# Fitting an antibody to the strands and helix of a DUF2642 protein

A surface that mixes positive, negative and nonpolar side chains poses a chemical problem: a binder must cover the greasy parts without stripping water from charges it cannot pair. The site considered here, on a DUF2642 domain-containing protein from Bacillaceae, is such a surface, and the binder is an antibody Fv.

Target sequence: MVKVNPNSQPNVVFVSNVESYLYQQLMRLNGKHIAVQTTRSTLQGILTMLTPDHIVLDVSGTPFFIRNQQIVWVTQAL

Starting Fv: VH: QVQLQQPGTELVKPGASVKLSCKASGYTFTSSIMHWVKQRPGQGLEWIGHIFTRYGYTNYNEKFKRMATLTVDKSSSTAYMQLSSLTSEDSAVYYCARTSRINRRLRLYWGQGTSVTVSS VL: EIQMTQTTSSLSASLGDRVTISCRASQDIEDDLNWYQQKPDGTVKLLIYYASRLASGVPSRFSGSGSGTDYSLTISNLEQEDIATYFCQQDYGQPYTFGGGTKLEIK

Folding the sequences together gives this model.
Amino acid sequence: MVKVNPNSQPNVVFVSNVESYLYQQLMRLNGKHIAVQTTRSTLQGILTMLTPDHIVLDVSGTPFFIRNQQIVWVTQAL
Amino acid sequence: QVQLQQPGTELVKPGASVKLSCKASGYTFTSSIMHWVKQRPGQGLEWIGHIFTRYGYTNYNEKFKRMATLTVDKSSSTAYMQLSSLTSEDSAVYYCARTSRINRRLRLYWGQGTSVTVSS
Amino acid sequence: EIQMTQTTSSLSASLGDRVTISCRASQDIEDDLNWYQQKPDGTVKLLIYYASRLASGVPSRFSGSGSGTDYSLTISNLEQEDIATYFCQQDYGQPYTFGGGTKLEIK
């Protein structure tokens, strides 16, 4: 039997297990300067927002909305 | 010259609210992130949260989420933190601190702090 | 949330000494550790970021070391202006957290 905490409500997020692990790593990087390799190019900027299906990267003042499925790799700037 | 200007003191009654200001100058306000930090007398430092000054997106320490609200006014290059329902435990120095616009690692540059005293 | 522990709350040393201030994280923070100096007037200044990198304008007598969960700040050739409280701070994960501080006094 699953106990439900009366002071909280469960949030249901429909993600694959693989995308969930990447999403957790990206959550930790919110507010950090990162490099993102997309399927088409590499972008560098500040990670400003995450949603279940995309991230927002501020590239020199321009917001780039990058679908999570288009991300090949991410690294924190050295 | 880069500066974060904060009022020196605020005296507030229990149960009231206060809105603390942090006026930035000498850099591009919207290219940075503004952080807020609490220090109680004789105690350590606590991160309250931060605001992306270009977009208004916020992230809060859960501990402060119900009492602190971060906002910005881009036209005056001023960040604000509103603290509500104050108690004596909220008496503290509150710092604003900004990131460098080109920092690849987190590096905070602090204002002088505002001393808030909550007393009857 | 990640807890940062500075077990030494105050430290007394003589001018010219080498002192080491320790900081421990409750988990591996992958060198995402910064050191801040708070002068008695309340002024806060960045000393070290990313565990060992010296911030601009900071004298080279300050150095940082460590990895994983254990980190240290070393001050060589202690000077009068080094009277301050020193805080470690992790930025590996939100909420960002600080050590309790180590107050340095000159004998």
């Amino acid at each position: 039997m699953v106990k439900v905490n009366p002071n909280s409500q469960p949030n249901v997020v429909f993600v694959s297990n693989v995308e969930s692990y990447l999403y957790q790593q990206l959550m930790r990087l919110n507010g950090k300067h990162i490099a993102v390799q997309t399927t088409r190019s590499t972008l560098q900027g500040i990670l400003t927002m995450l949603t279940p299906d995309h991230i927002v990267l501020d590239v020199s003042g321009t917001p780039f909305f990058i679908r999570n499925q288009q991300i090949v790799w991410v690294t924190q700037a050295l | 010259q880069v500066q974060l200007q904060q009022p020196g003191t605020e005296l507030v009654k229990p149960g009231a609210s206060v809105k603390l200001s942090c006026k930035a100058s000498g850099y591009t306000f919207t290219s940075s992130i503004m952080h807020w930090v609490k220090q109680r007398p004789g105690q350590g430092l606590e991160w309250i949260g931060h605001i992306f000054t270009r977009y208004g997106y916020t992230n809060y320490n859960e501990k402060f989420k119900r009492m602190a609200t971060l906002t910005v006014d881009k036209s005056s290059s001023t960040a604000y933190m509103q603290l509500s329902s104050l108690t004596s435990e909220d008496s503290a120095v509150y710092y604003c601190a900004r990131t460098s616009r080109i920092n690849r690692r987190l590096r905070l540059y602090w204002g002088q702090g505002t001393s808030v005293t909550v007393s009857s | 949330e990640i807890q940062m522990t500075q077990t030494t709350s105050s430290l007394s040393a003589s001018l010219g000494d080498r002192v080491t201030i320790s900081c421990r994280a409750s988990q591996d923070i992958e060198d995402d550790l910064n050191w801040y100096q708070q002068k008695p007037d309340g002024t806060v200044k960045l000393l070290i970021y990313y565990a060992s990198r010296l911030a601009s304008g900071v004298p080279s007598r300050f150095s940082g070391s460590g990895s994983g969960t254990d980190y240290s700040l070393t001050i060589s050739n202690l000077e009068q202006e080094d009277i301050a409280t020193y805080f470690c701070q992790q930025d590996y994960g939100q909420p960002y957290t600080f050590g309790g501080g180590t107050k340095l006094e000159i004998k």

The prefixes H: and L: mark the antibody's heavy and light chains, each numbered sequentially, and residues without a prefix belong to the target. Each variant is built on the baseline, the best design up to that point, and compared with it. All structures and effects on binding are computed predictions, not measurements.

## The light-chain contact with R28 and the heavy-chain loops

Scoring of H:Y55L, H:R104K, L:Y92F and L:Y96S together places the variant far below the baseline in predicted binding. In the starting design, H:Y55 hydrogen-bonds to D58, H:R104 to H33 and Q44, and the L:Y92 backbone to R28, while L:Y96 grazes N30 and K32. The variant cannot be placed reliably on the target, so the cause stays unknown.

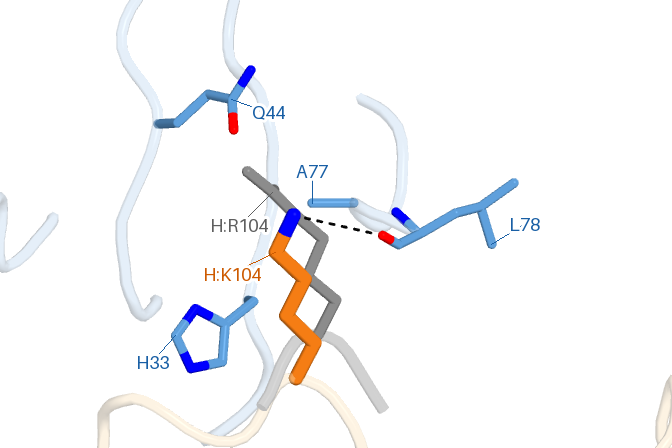
H:R104K is shown near H33, Q44, A77 and L78, with the old side chain gray, the new one orange and target residues blue. Here and below, any dashes link polar atoms that lie close in one sampled model; some don't hold up in repeat predictions, and the text doesn't count them.

The change to L:D32H and L:Y92Q seems to hurt predicted binding badly. It removes an acid near R28 and an aromatic ring resting against that arginine. Either loss could matter, but the modelled complex is too uncertain to show new contacts.

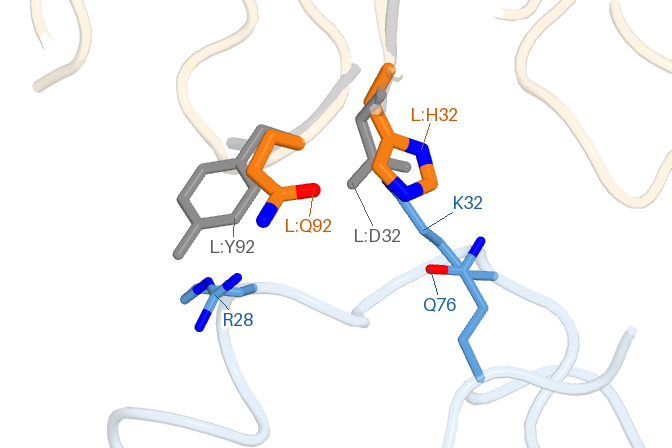
L:D32H and L:Y92Q are shown with R28, K32 and Q76.

## CDR-H2, from N30 to D58

Combining H:N59Y with H:L108E likely makes a tighter binder, by prediction, and both substitutions enter the baseline. Where the asparagine only brushes N30, the tyrosine lies against it and hydrogen-bonds to both N30 and the T48 backbone. Its longer reach is a plausible explanation, although an indirect effect of H:E108, which makes no lasting target contact, cannot be excluded.

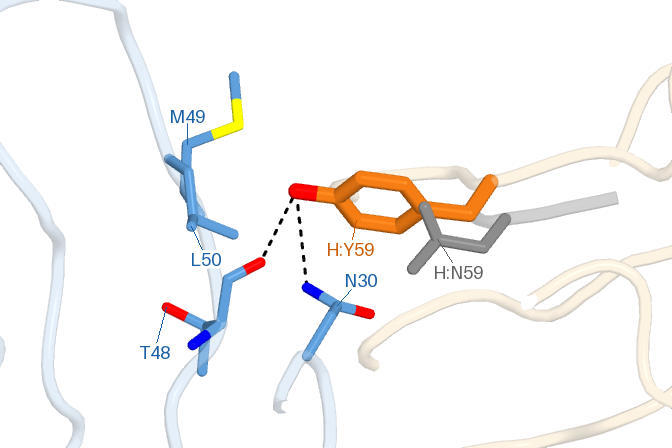
H:N59Y is shown with N30, T48 and M49.

For H:R54N with H:Y55R, the computed verdict is destabilizing for binding. D58 loses its salt bridge to H:R54 and its hydrogen bond to H:Y55. The new asparagine bonds to the G61 backbone, and the new arginine leans on P63 without pairing with D58. Moving a charge by one position need not preserve its job.

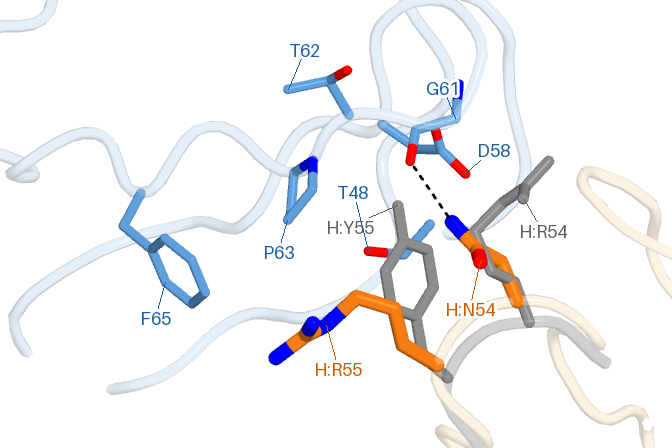
H:R54N and H:Y55R are shown with T48, D58, G61 and P63.

The variant carrying H:Y59H and H:R101H probably binds worse, as modelled. H:H59 still touches N30 but lacks the tyrosine's hydrogen bonds. In CDR-H3, H:H101 stays against H33 and I46 while removing a positive charge near K32, a relief that apparently does not offset the losses.

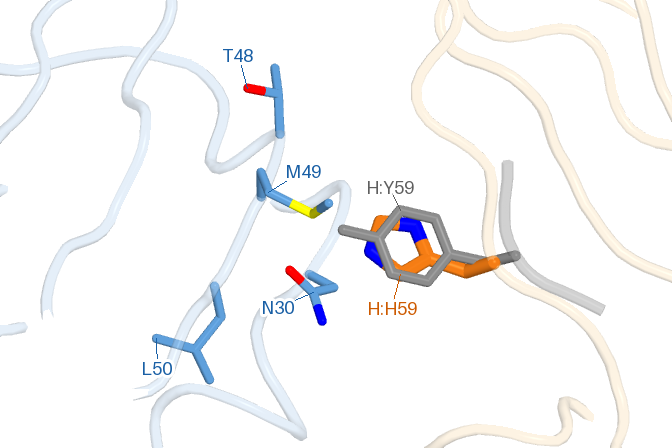
H:Y59H is shown with N30, T48 and M49.

## CDR-H3 and the basic patch

Scoring of H:I102R with H:N103G puts predicted binding above the baseline, and both are carried forward. Neither original residue holds a contact with the target. Now the H:G103 backbone hydrogen-bonds to H33, which H:R102 also skims, while H:R104 lets go of A77 and L78. Glycine's flexibility may help the loop settle there, though neither substitution is tested alone.

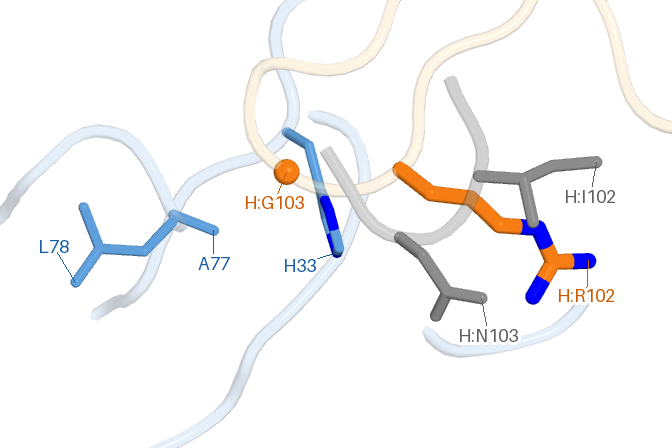
H:I102R and H:N103G are shown near H33, A77 and L78, with the old binder overlaid on the new pose.

Together, H:I33M, H:T53P, L:D32E and L:Y92W are expected to tighten binding, and all join the baseline. In CDR-L1, the aspartate only approaches R28 and K32, whereas glutamate, a methylene longer, forms salt bridges with both and a hydrogen bond to Q76. L:W92 keeps a ring against R28, H:M33 sits more loosely on G31, and H:P53 stays clear of the target. The glutamate offers the clearest rationale, but the gain belongs to the group.

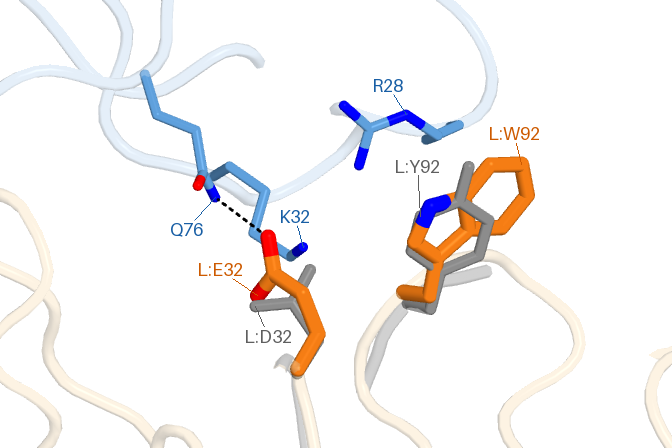
L:D32E and L:Y92W are shown with R28, K32 and Q76.

For H:Y59T with L:W92D, the computed verdict is neutral, and the baseline stands. H:Y59 has only glancing contacts in this baseline, and threonine supplies a hydrogen bond to N30. L:D92 replaces ring contact with a salt bridge to R28, but L:E32 loses its own, so the arginine in effect changes partners.

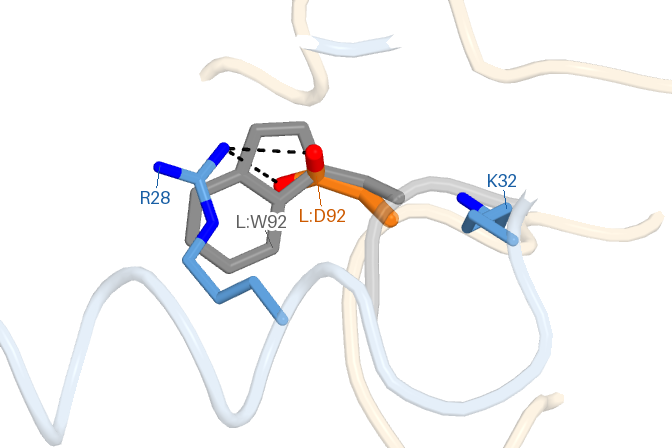
L:W92D is shown with R28 and K32.

The variant with H:G103R and H:R104Y probably binds about equally, by prediction, and is not adopted. The loop's hydrogen bonds to H33 and Q76 disappear. In exchange, H:R103 lies along Q76 and L78 and bonds backbone to backbone with A77, while H:Y104 meets L78. This hold on the target's tail may make up the difference.

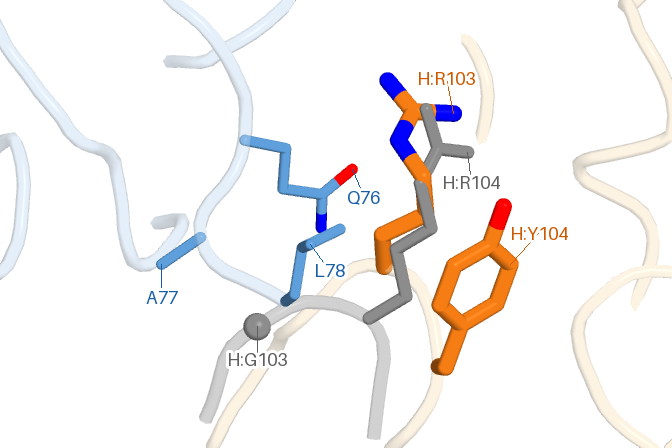
H:G103R and H:R104Y are shown near Q76, A77 and L78, with the old binder overlaid on the new pose.

## The strands around T48 and Q76

The change to H:F52W and H:Y57D seems to hurt modelled binding. Tryptophan adds contact with I46 and a hydrogen bond to D58, while aspartate bonds to T48 but no longer reaches V56. These contacts do not clearly explain the decline. Trading an aromatic cover for an acid on the face that carries D58 may be costly.

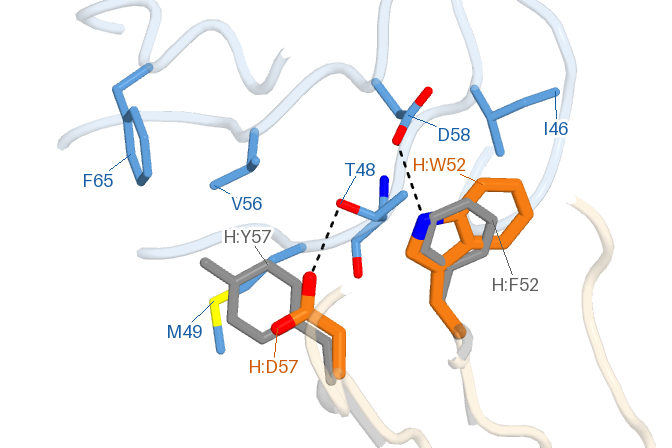
H:F52W and H:Y57D are shown with I46, T48, M49, V56 and D58.

H:R104Y with L:E32V likely gives a looser binder in the prediction. Valine cannot keep the glutamate's bonds to R28, K32 and Q76, and the tyrosine gives up the arginine's bond to Q76 for a faint touch on L78. Since H:R104Y is tolerated alongside H:G103R, suspicion falls on the valine, although the different loop context leaves doubt.

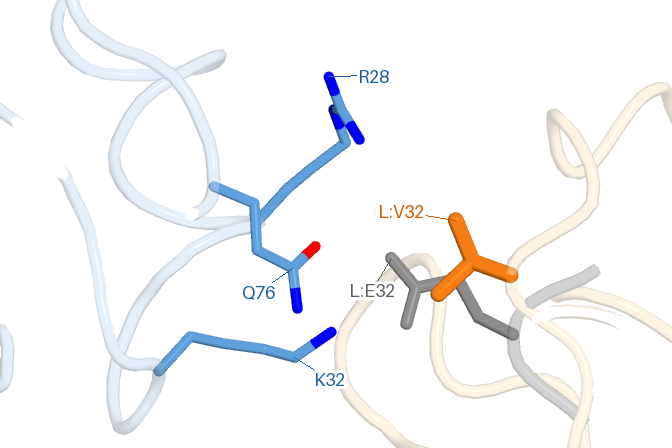
L:E32V is shown with R28, K32 and Q76.

For H:M33Y, H:Y57L, H:R102H and H:G103H, the computed verdict is strongly destabilizing for binding. H:Y33 settles against G31 and I46, but H:L57 falls short of V56 and neither histidine engages the target. CDR-H3 loses its hydrogen bonds to H33 and Q76, so the damage may be spread across loops.

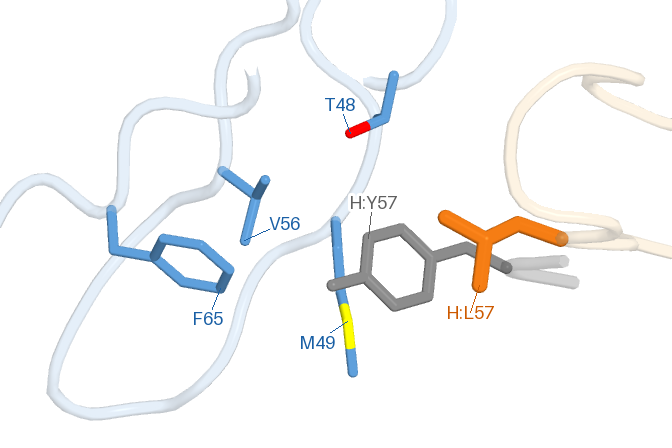
H:Y57L is shown with T48, M49 and V56.

The variant with H:Y55E and H:G103A probably binds worse, as modelled. A tyrosine that donates a hydrogen bond to D58 and covers P63 becomes a carboxylate close to D58, where repulsion is expected. The alanine also lacks the glycine's backbone bond to H33, so either substitution could contribute.

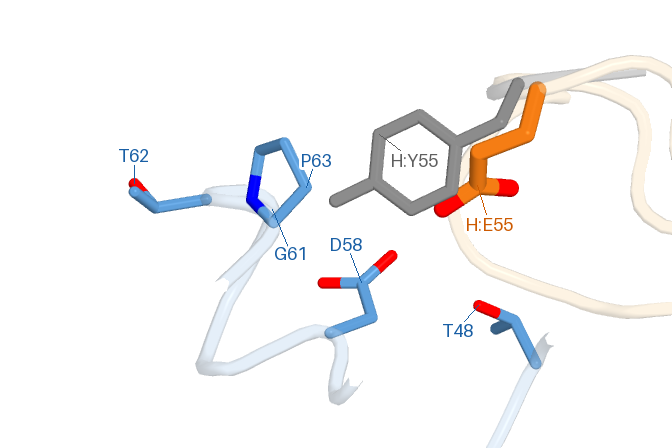
H:Y55E is shown with T48, D58 and P63.

Scoring of H:F52L with H:R102I places predicted binding far below the baseline. Leucine keeps the contact with T48 but not D58, and isoleucine loses the arginine's light touch on H33. These local changes seem too small for the result. The H:R104 bond to Q76 and the L:E32 bridge to R28 also vanish, suggesting a wider shift.

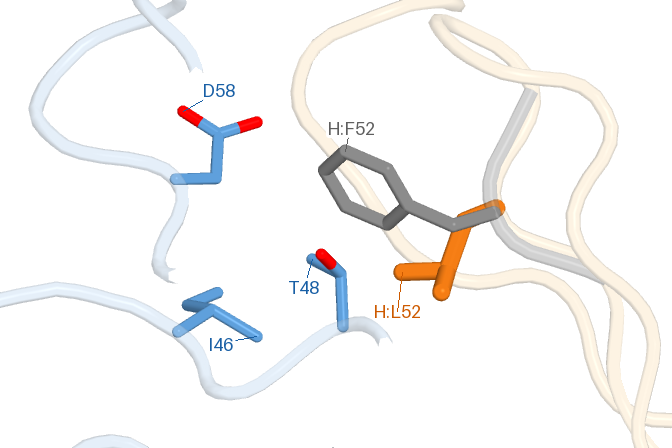
H:F52L is shown with I46, T48 and D58.

## Where CDR-H3 meets K32

The combined change of H:Y59N, H:R101Y, L:W92Y and L:Q94K seems to hurt predicted binding. H:Y101 rests against K32 and H33 without the arginine's like charge, H:N59 remains marginal, and L:Y92 regains a backbone bond to R28. However, L:K94 bonds to the N30 backbone without the glutamine's close fit, and Q76 loses its bonds to H:R104 and L:E32. Those losses may outweigh the gains.

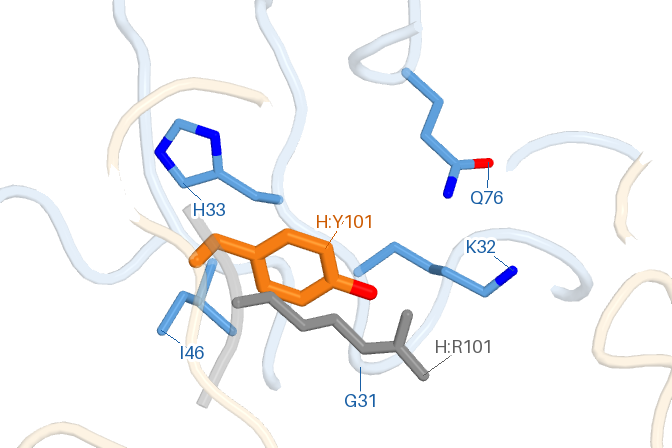
H:R101Y is shown with K32, H33, I46 and Q76.

H:R101L with H:R104P is expected to make a much looser binder. Leucine contacts I46 in place of K32, and proline abandons Q76. The H:G103 bond to H33 goes too, perhaps because proline constrains the neighboring backbone.

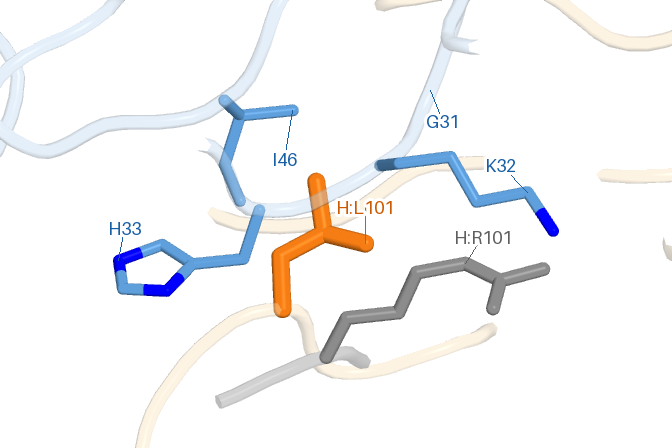
H:R101L is shown with G31, K32, H33 and I46.

## The whole interface

The best design carries H:I33M, H:T53P, H:N59Y, H:I102R, H:N103G, H:L108E, L:D32E and L:Y92W. It is predicted to bind far better than the starting Fv, with a confidently modelled interface.

Final Fv: VH: QVQLQQPGTELVKPGASVKLSCKASGYTFTSSMMHWVKQRPGQGLEWIGHIFPRYGYTYYNEKFKRMATLTVDKSSSTAYMQLSSLTSEDSAVYYCARTSRRGRRLREYWGQGTSVTVSS VL: EIQMTQTTSSLSASLGDRVTISCRASQDIEDELNWYQQKPDGTVKLLIYYASRLASGVPSRFSGSGSGTDYSLTISNLEQEDIATYFCQQDWGQPYTFGGGTKLEIK

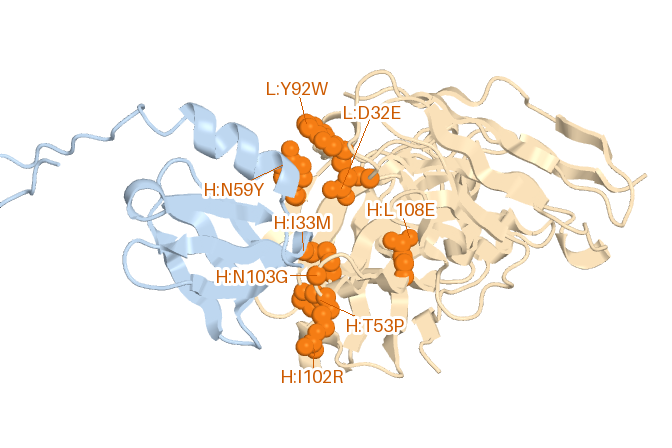
The final complex is shown with the target pale blue, the binder pale orange and side chains that differ from the start as orange spheres.

Because every variant combines substitutions, the preferences at single positions are inferences. On the strand face, the predictions favor aromatic rings at H:F52, H:Y55 and H:Y57, spread over T48, M49, V56 and P63, with H:R54 and the H:Y55 hydroxyl partnering D58. At the basic patch they favor an acid long enough to reach R28, K32 and Q76, as L:E32 does, supported by the L:D91 backbone at K32 and by L:Q94 at N30.

In CDR-H3, the predictions favor H:G103 against H33, flanked by arginines, although arginine and tyrosine at H:103 and H:104 do about as well together. There is similar latitude at H:59 and L:92, where threonine and aspartate jointly match tyrosine and tryptophan.

The predictions disfavor variants that strip the rings from H:52, H:55 or H:57, put an acid beside D58, remove the acid at L:32 or place proline at H:104. No variant replacing H:R101 is predicted to gain, despite that arginine's closeness to K32, so an apparent charge conflict is not reason enough to remove a residue.